# Side-chain requirements of a minibinder against a Sporocytophaga IPExxxVDY family protein

A surface made largely of loops, with carboxylates lying beside aromatic and aliphatic side chains, poses a mixed chemical problem. A binder must cover the nonpolar groups while supplying partners for the charges and backbone atoms it takes out of water. The target here, an IPExxxVDY family protein from Sporocytophaga, presents such a site. All structures and binding effects described below are computed, not measured.

Target sequence: MKTTKLVVDYEYDFEFFAIISSVKAHKLAWSINKVLSINLCKQEDIKLDFIKDWKLVITNYIYEKEYSVFRLLKNRSCESENLPKPFLVPELKEYDYFIHMSGEVMLFETAELFEKLKELQIVQYVKKIEVNKLKSKENLIF

Starting binder, 90 residues: SLEELMEEYMEMLEEMMEEEDLAELEEFVAELEASGDPAEASAQAKRFRYLYRKRNRERAAAGEGGSSNHRRIIRLLQVFLFLVTVRIAQ

Predicted complex (target, then binder):
Amino acid sequence: MKTTKLVVDYEYDFEFFAIISSVKAHKLAWSINKVLSINLCKQEDIKLDFIKDWKLVITNYIYEKEYSVFRLLKNRSCESENLPKPFLVPELKEYDYFIHMSGEVMLFETAELFEKLKELQIVQYVKKIEVNKLKSKENLIF
Amino acid sequence: SLEELMEEYMEMLEEMMEEEDLAELEEFVAELEASGDPAEASAQAKRFRYLYRKRNRERAAAGEGGSSNHRRIIRLLQVFLFLVTVRIAQ
């Protein structure tokens, strides 16, 4: 056989956290900005296109510093009324929001992030997510 | 072989990337290989991928049509640039 292909494993290069919070996205973003001393700003919604003409429209707050990105994402899609799976991550449908950190370095260490988020009364629960175990992990490549 | 694998990934990227982005990738790879430092190359590769994602976001916000292949391009780019750093280390 003349051709043998080597398979190189793809490693997801971001950290992902799930949050339970009943407040609106702007309120959570404002609270996170205060406790972490950052400036999350609402940006154009993330649009994910799926087979059969349905789309997710995901609320997206972003803070960039040098070559690093911190995002607050809403799990439930905007305009989700007739969608079969109206979530960015359907297997985590009990979570309202996510934090997605990527770039050259992560802006916060996990322990620091948890410590600060737990100070917020509006954050009921936060969990670090093993991305490789998610069925919907491809949805998280921005 | 390493060269064969790199050629396969580059061919896939050539089919999916905009010409401007592909030209920047080719220039970047040439700069990385000239540097000869695998650790520096790895850090620079992360910066290149960040800048690519930022440009794609800006194009989508401007209504210039986001790439339907964005996620695939990101995955291919990460693997391809890793292979470049491996070649530099040899």

Initially, binder helix 3 faces target D13, E64, Y67 and E104, while helix 4 meets target V8, Y10 and the C-terminal residues. Each variant is built on and compared with the reference, the best design up to that point. All substitutions are in the binder.

## 1. E8Q and K46R

E8 in helix 1 has no persistent partner, while K46 in helix 3 rests against target E104. With E8Q and K46R, predicted binding is essentially unchanged, and neither is kept. Q8 remains unengaged. R46 hydrogen-bonds to the backbone of target G103 and E104, without evident net benefit.

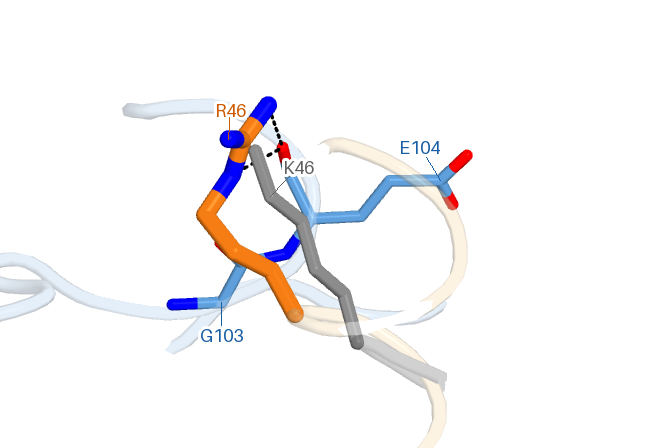
K46R beside target G103 and E104, with the old side chain gray, the new one orange and target residues blue. Throughout, dashed lines are the polar contacts of just the one model drawn; the text counts only contacts that most of the models share.

## 2. A43R

A43R lengthens a helix 3 side chain that only grazes target E104. Predicted affinity increases, and this variant becomes the reference. R43 also only grazes E104, so direct contacts do not explain the gain. Longer-range attraction to the acidic surface may contribute.

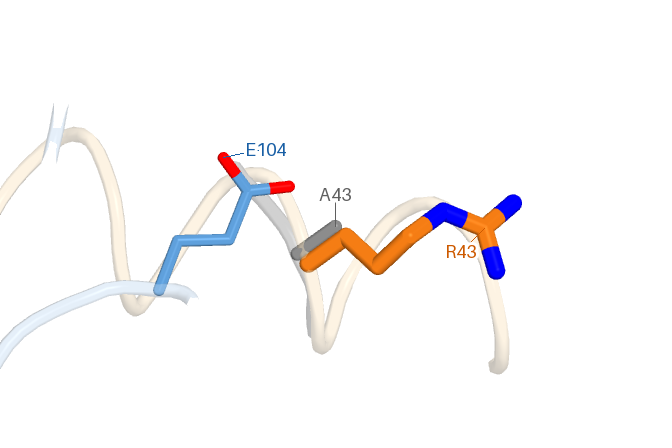
A43R with target E104.

## 3. H70F and R71L

In helix 4, H70 lies against target F142 and R71 against target I141. Together, H70F and R71L are predicted to weaken binding greatly, and both are discarded. The binder can no longer be placed reliably. Polar groups may be needed near the target's C-terminus, but the effects of the substitutions cannot be separated.

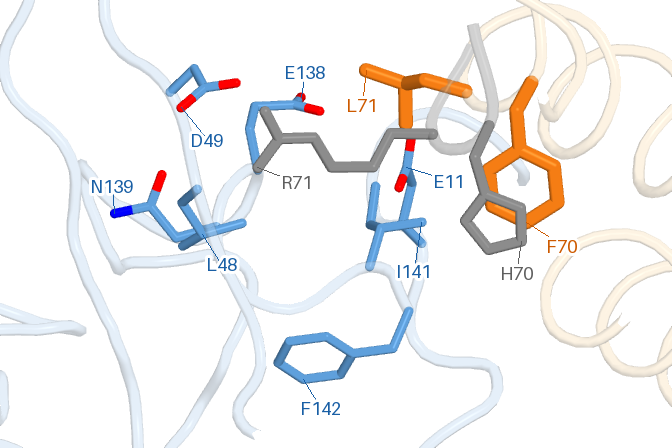
H70F and R71L with target residues including L48, E138, I141 and F142.

## 4. Y50F

Y50F removes the hydroxyl from a helix 3 tyrosine that hydrogen-bonds to target E64 and contacts target Y67 and V69. The modelled interface deteriorates, so tyrosine stays. F50 still meets target Y67 and V69 and also touches E66, S68 and G103, suggesting that added packing cannot replace the hydrogen bond.

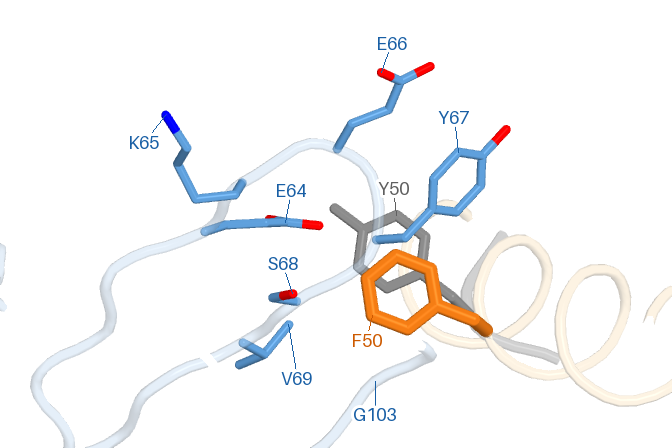
Y50F with target E64 through V69 and G103.

## 5. L5E

L5E places a carboxylate in helix 1, where the reference leucine has no lasting contact with the target. Predicted binding is improved, and the substitution is carried forward with A43R. E5 hydrogen-bonds to target Y10. Binder Y9 also gains contacts with target V7 and the L6 backbone, and binder M12 with target T3. A polar residue here may help settle the target's N-terminal segment against helix 1.

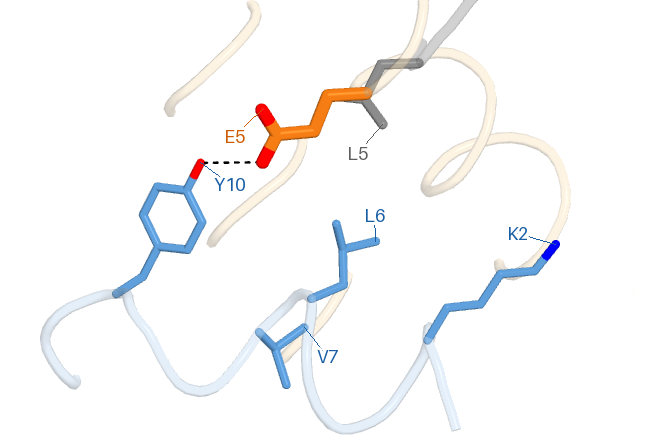
L5E with target K2, L6, V7 and Y10.

## 6. F82Q

F82Q exchanges a helix 4 ring that leans on target Y10 for an amide. Predicted affinity stays about level, and the reference stands. Q82 touches target V8 as the binder repositions. Binder E5 and Y9 lose their hydrogen bonds, while binder R75 gains polar contacts with target Y12 and E138, so the changes may offset each other.

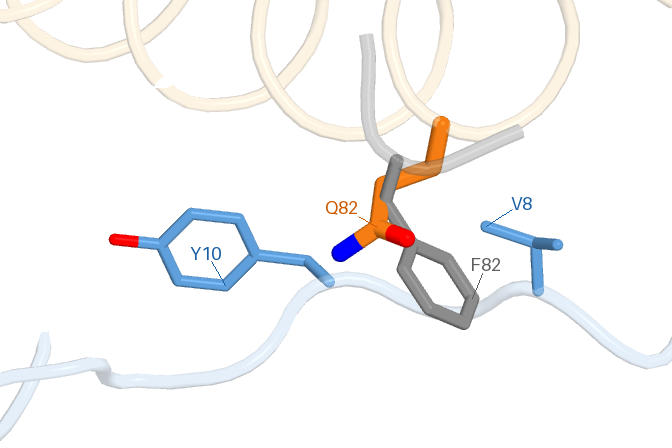
F82Q with target V8 and Y10.

## 7. E8Y

E8Y puts an aromatic ring in helix 1, where glutamate just brushes target L6. Predicted binding is reduced, and the variant is dropped. Y8 makes only marginal contact with target T4, while binder E5, Y9 and M12 lose interactions. The bulkier residue may disturb its neighbours without finding a partner itself.

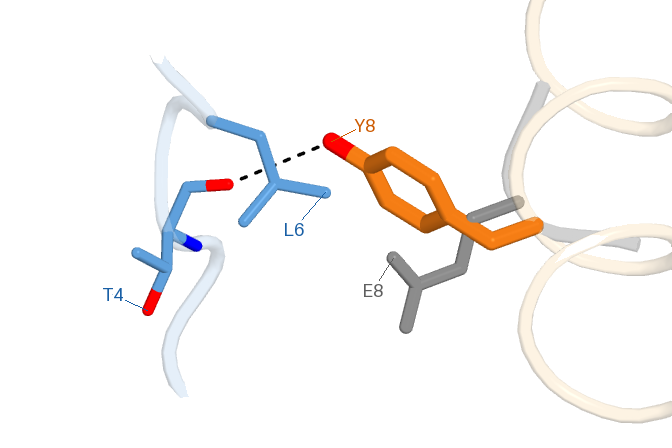
E8Y with target T4 and L6.

## 8. E5Y and V79Y

Binder E5 hydrogen-bonds to target Y10, and V79 in helix 4 sits against target V7 and Y10. When both become tyrosine, predicted affinity decreases, and the reference is retained. Y5 finds no stable partner, and Y79 merely skims target L6, V7 and Y10. The lost hydrogen bond, a poorly fitting ring at 79, or both could be responsible.

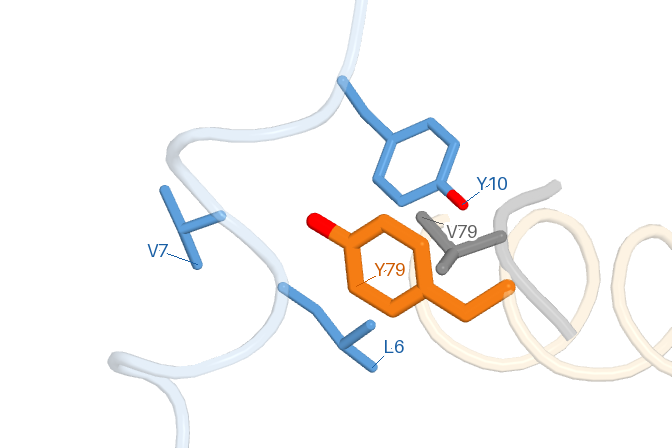
V79Y with target L6, V7 and Y10.

## 9. I74Q

I74Q makes a helix 4 contact with target I141 more polar. Little change in binding is predicted, and isoleucine remains. Q74 still rests on I141, which suggests that its methylene groups provide enough nonpolar surface.

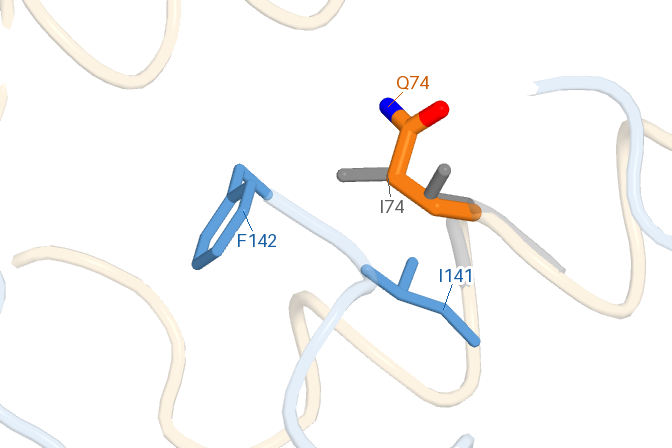
I74Q with target I141 and F142.

## 10. R57Q and Q78I

R57 in helix 3 forms a salt bridge with target E64, close to the target's own positively charged R71. Q78 in helix 4 hydrogen-bonds to the target E11 backbone and touches target D13. With R57Q and Q78I the modelled interface deteriorates, and neither is adopted.

Q57 disengages, and the binder moves. I78 contacts target E11 and D13, but its side chain cannot hydrogen-bond. Losing polar interactions at either position may outweigh any relief of charge repulsion.

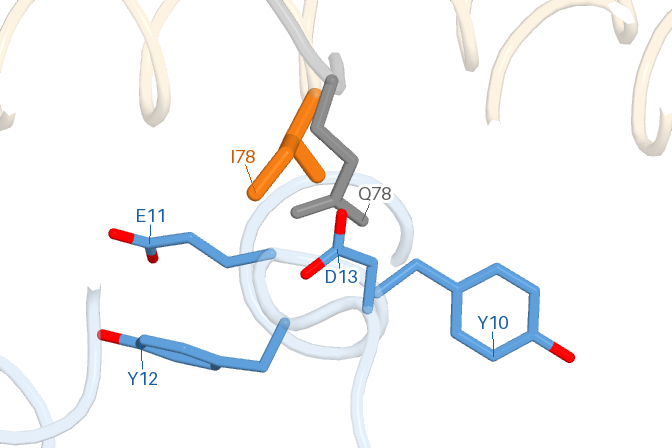
Q78I with target Y10, E11, Y12 and D13.

## 11. Y50L and R71M

In the reference, Y50 hydrogen-bonds to target E64 and the E66 backbone while lying against target Y67 and V69. Binder R71 contacts target L48 and I141. Combining Y50L with R71M sharply reduces predicted binding, and the pair is rejected. No dependable bound arrangement emerges. The Y50F result makes position 50 a plausible contributor, but the share of R71M is unknown.

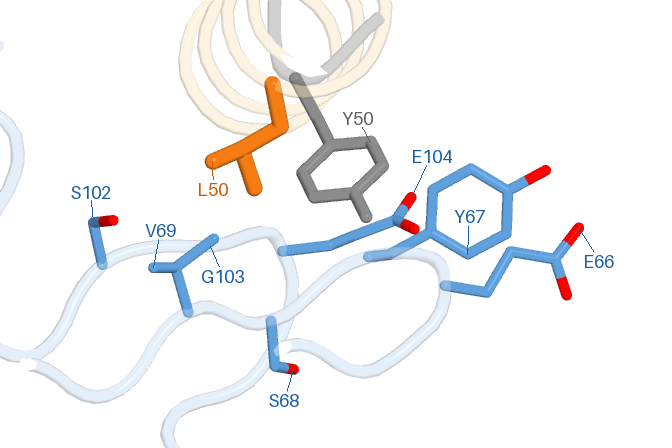
Y50L with target E66 through V69 and S102 through E104.

## 12. R47H

R47H shortens a helix 3 residue that lies along target Y67 and forms a salt bridge with target E104. Predicted affinity decreases steeply, so arginine is retained. H47 touches both partners, but a hydrogen bond replaces the salt bridge, the binder is displaced and helix 1 loses contacts. Histidine, being mostly neutral, probably lacks the charge and reach needed here.

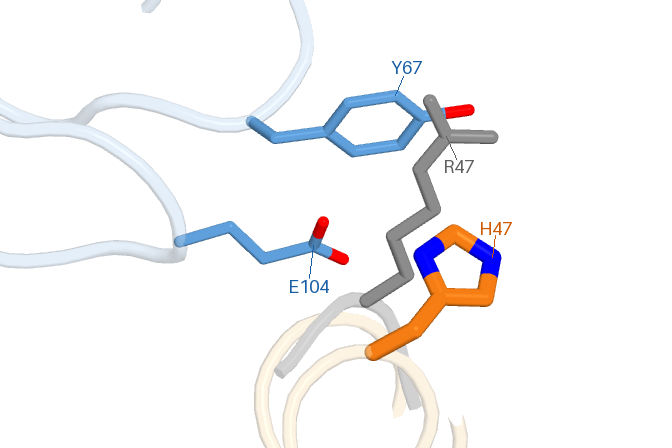
R47H with target Y67 and E104.

## 13. M12S and F82K

M12 in helix 1 contacts target T3 and L6, and F82 in helix 4 contacts target Y10. M12S and F82K together are predicted to strengthen binding, and both enter the reference.

S12 is unengaged, whereas K82 lies against target V8, hydrogen-bonds to the target D9 backbone and forms a salt bridge with target E11. Binder R75 and Q78 gain hydrogen bonds to target Y12 and D13, respectively, as binder E5 and Y9 lose theirs. Lysine's nonpolar stem and charged tip appear well matched to this loop, although a contribution from M12S cannot be excluded.

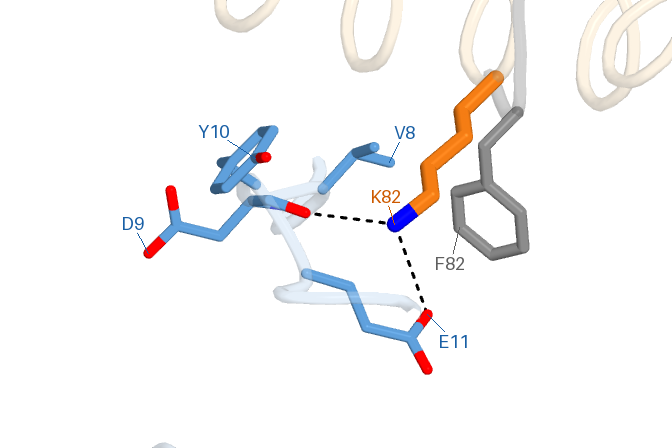
F82K with target V8, D9, Y10 and E11.

## 14. Y50F

Y50F is now made in the updated reference, where the tyrosine hydrogen-bonds to target E64 and the E66 backbone. Predicted binding is reduced, and Y50 is kept. The phenyl ring contacts target Y67, S68, V69 and G103 but cannot make those bonds. The same result in two backgrounds supports a specific role for the hydroxyl.

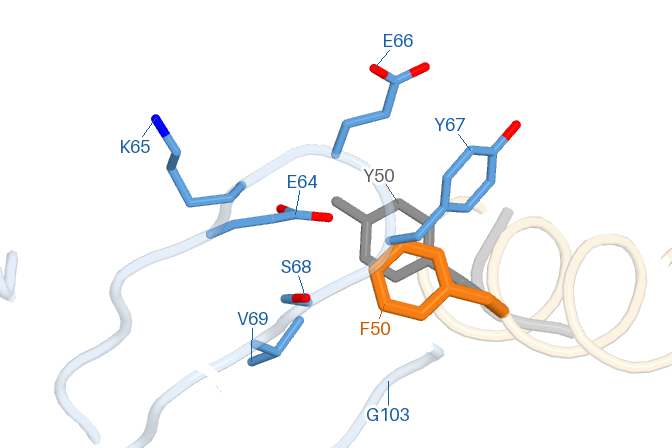
Y50F with target residues including E64, E66, Y67 and V69.

## 15. A60E

A60E adds a negative charge to helix 3, where alanine makes glancing contact with target E44. The modelled interface is about as favorable as before, and the substitution is not kept. E60 stays at the fringe, probably too loosely associated with E44 for repulsion to matter.

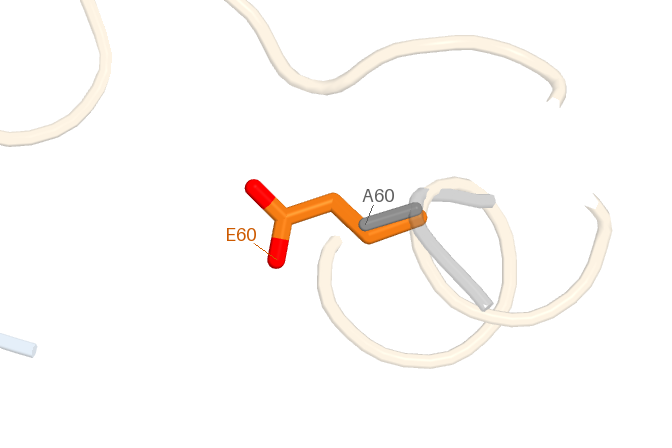
A60E, with no target residue close enough to be drawn.

## 16. E18A

E18A removes a carboxylate from a binder loop position with no sustained target contact. Predicted affinity hardly moves, leaving the reference in place. A18 is likewise unengaged, consistent with a position outside the interface.

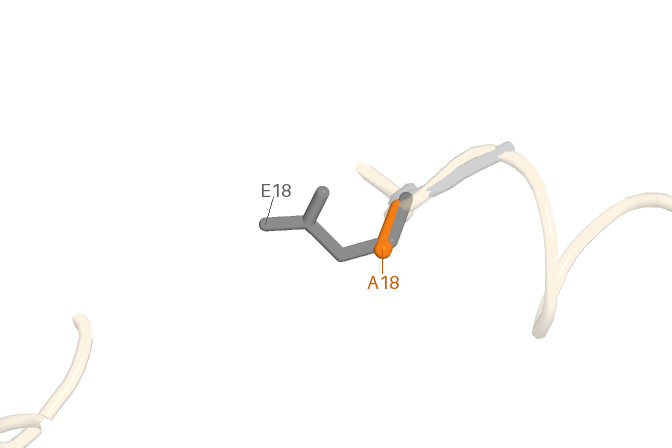
E18A, with no target residue near enough to show.

## 17. E19P

E19P introduces proline into helix 2 in place of a glutamate that has no regular partner on the target. Predicted binding is effectively unchanged, and glutamate stays. P19 gains no partner, and binder V86 loses contact with target L6. Proline is probably tolerated because it falls at the start of the helix.

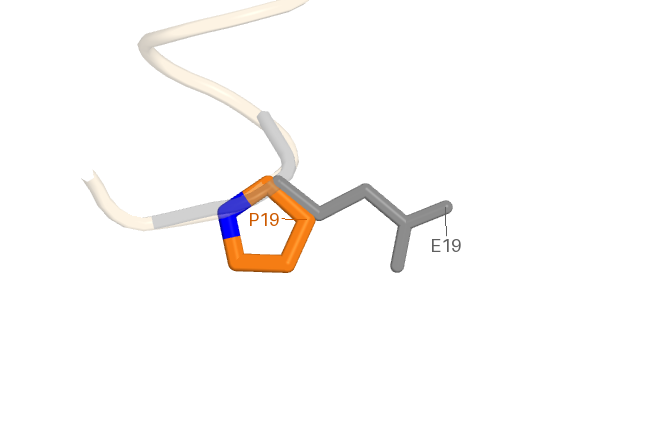
E19P, with no target residue in drawing range.

## Final design and requirements of the site

The best design is variant 13, which carries L5E, M12S, A43R and F82K. Its predicted binding is greatly improved over the start, and its interface is modelled with confidence.

Final sequence: SLEEEMEEYMESLEEMMEEEDLAELEEFVAELEASGDPAEASRQAKRFRYLYRKRNRERAAAGEGGSSNHRRIIRLLQVFLKLVTVRIAQ

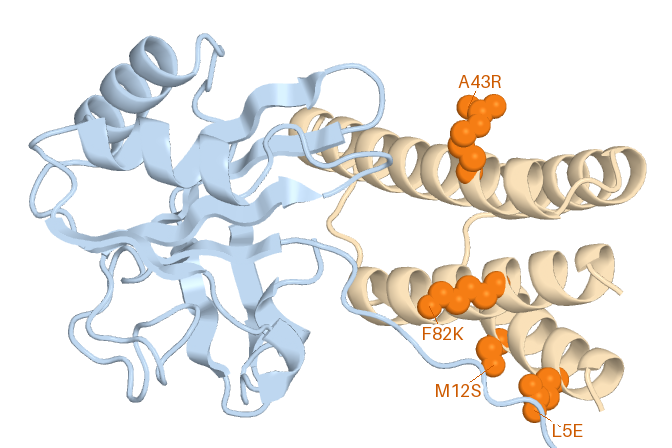
The final complex, with the target pale blue, the binder pale orange and side chains that differ from the start as orange spheres.

The predictions favor a positively charged helix 3 surrounding a tyrosine. The clearest preferences are arginine at binder position 47, spanning target Y67 and E104, and tyrosine at 50, combining ring packing with hydrogen bonds to target E64 and the E66 backbone. Arginine is also favored at 43 and pairs with target E104 in the final model. Binder R49 pairs with target D13, and binder K54 and R57 with target E64, although none of these is tested alone.

On helix 4, the favored design retains H70 and R71 against the target's C-terminus. It offers the long polar side chains of R75, Q78 and K82 to the target loop from V8 to D13, with binder V79, L83 and V86 providing nonpolar contact. Glutamate is favored over leucine at binder position 5, though its hydrogen bond does not persist in the final model. Binder positions 18, 19, 60 and 74 tolerate the substitutions tried.

The predictions argue against removing the hydroxyl at binder position 50, placing histidine at 47 or adding tyrosine at 8. Less specifically, because the evidence comes from paired substitutions, they also disfavor replacing the polar residues at 70, 71 and 78 with hydrophobic ones.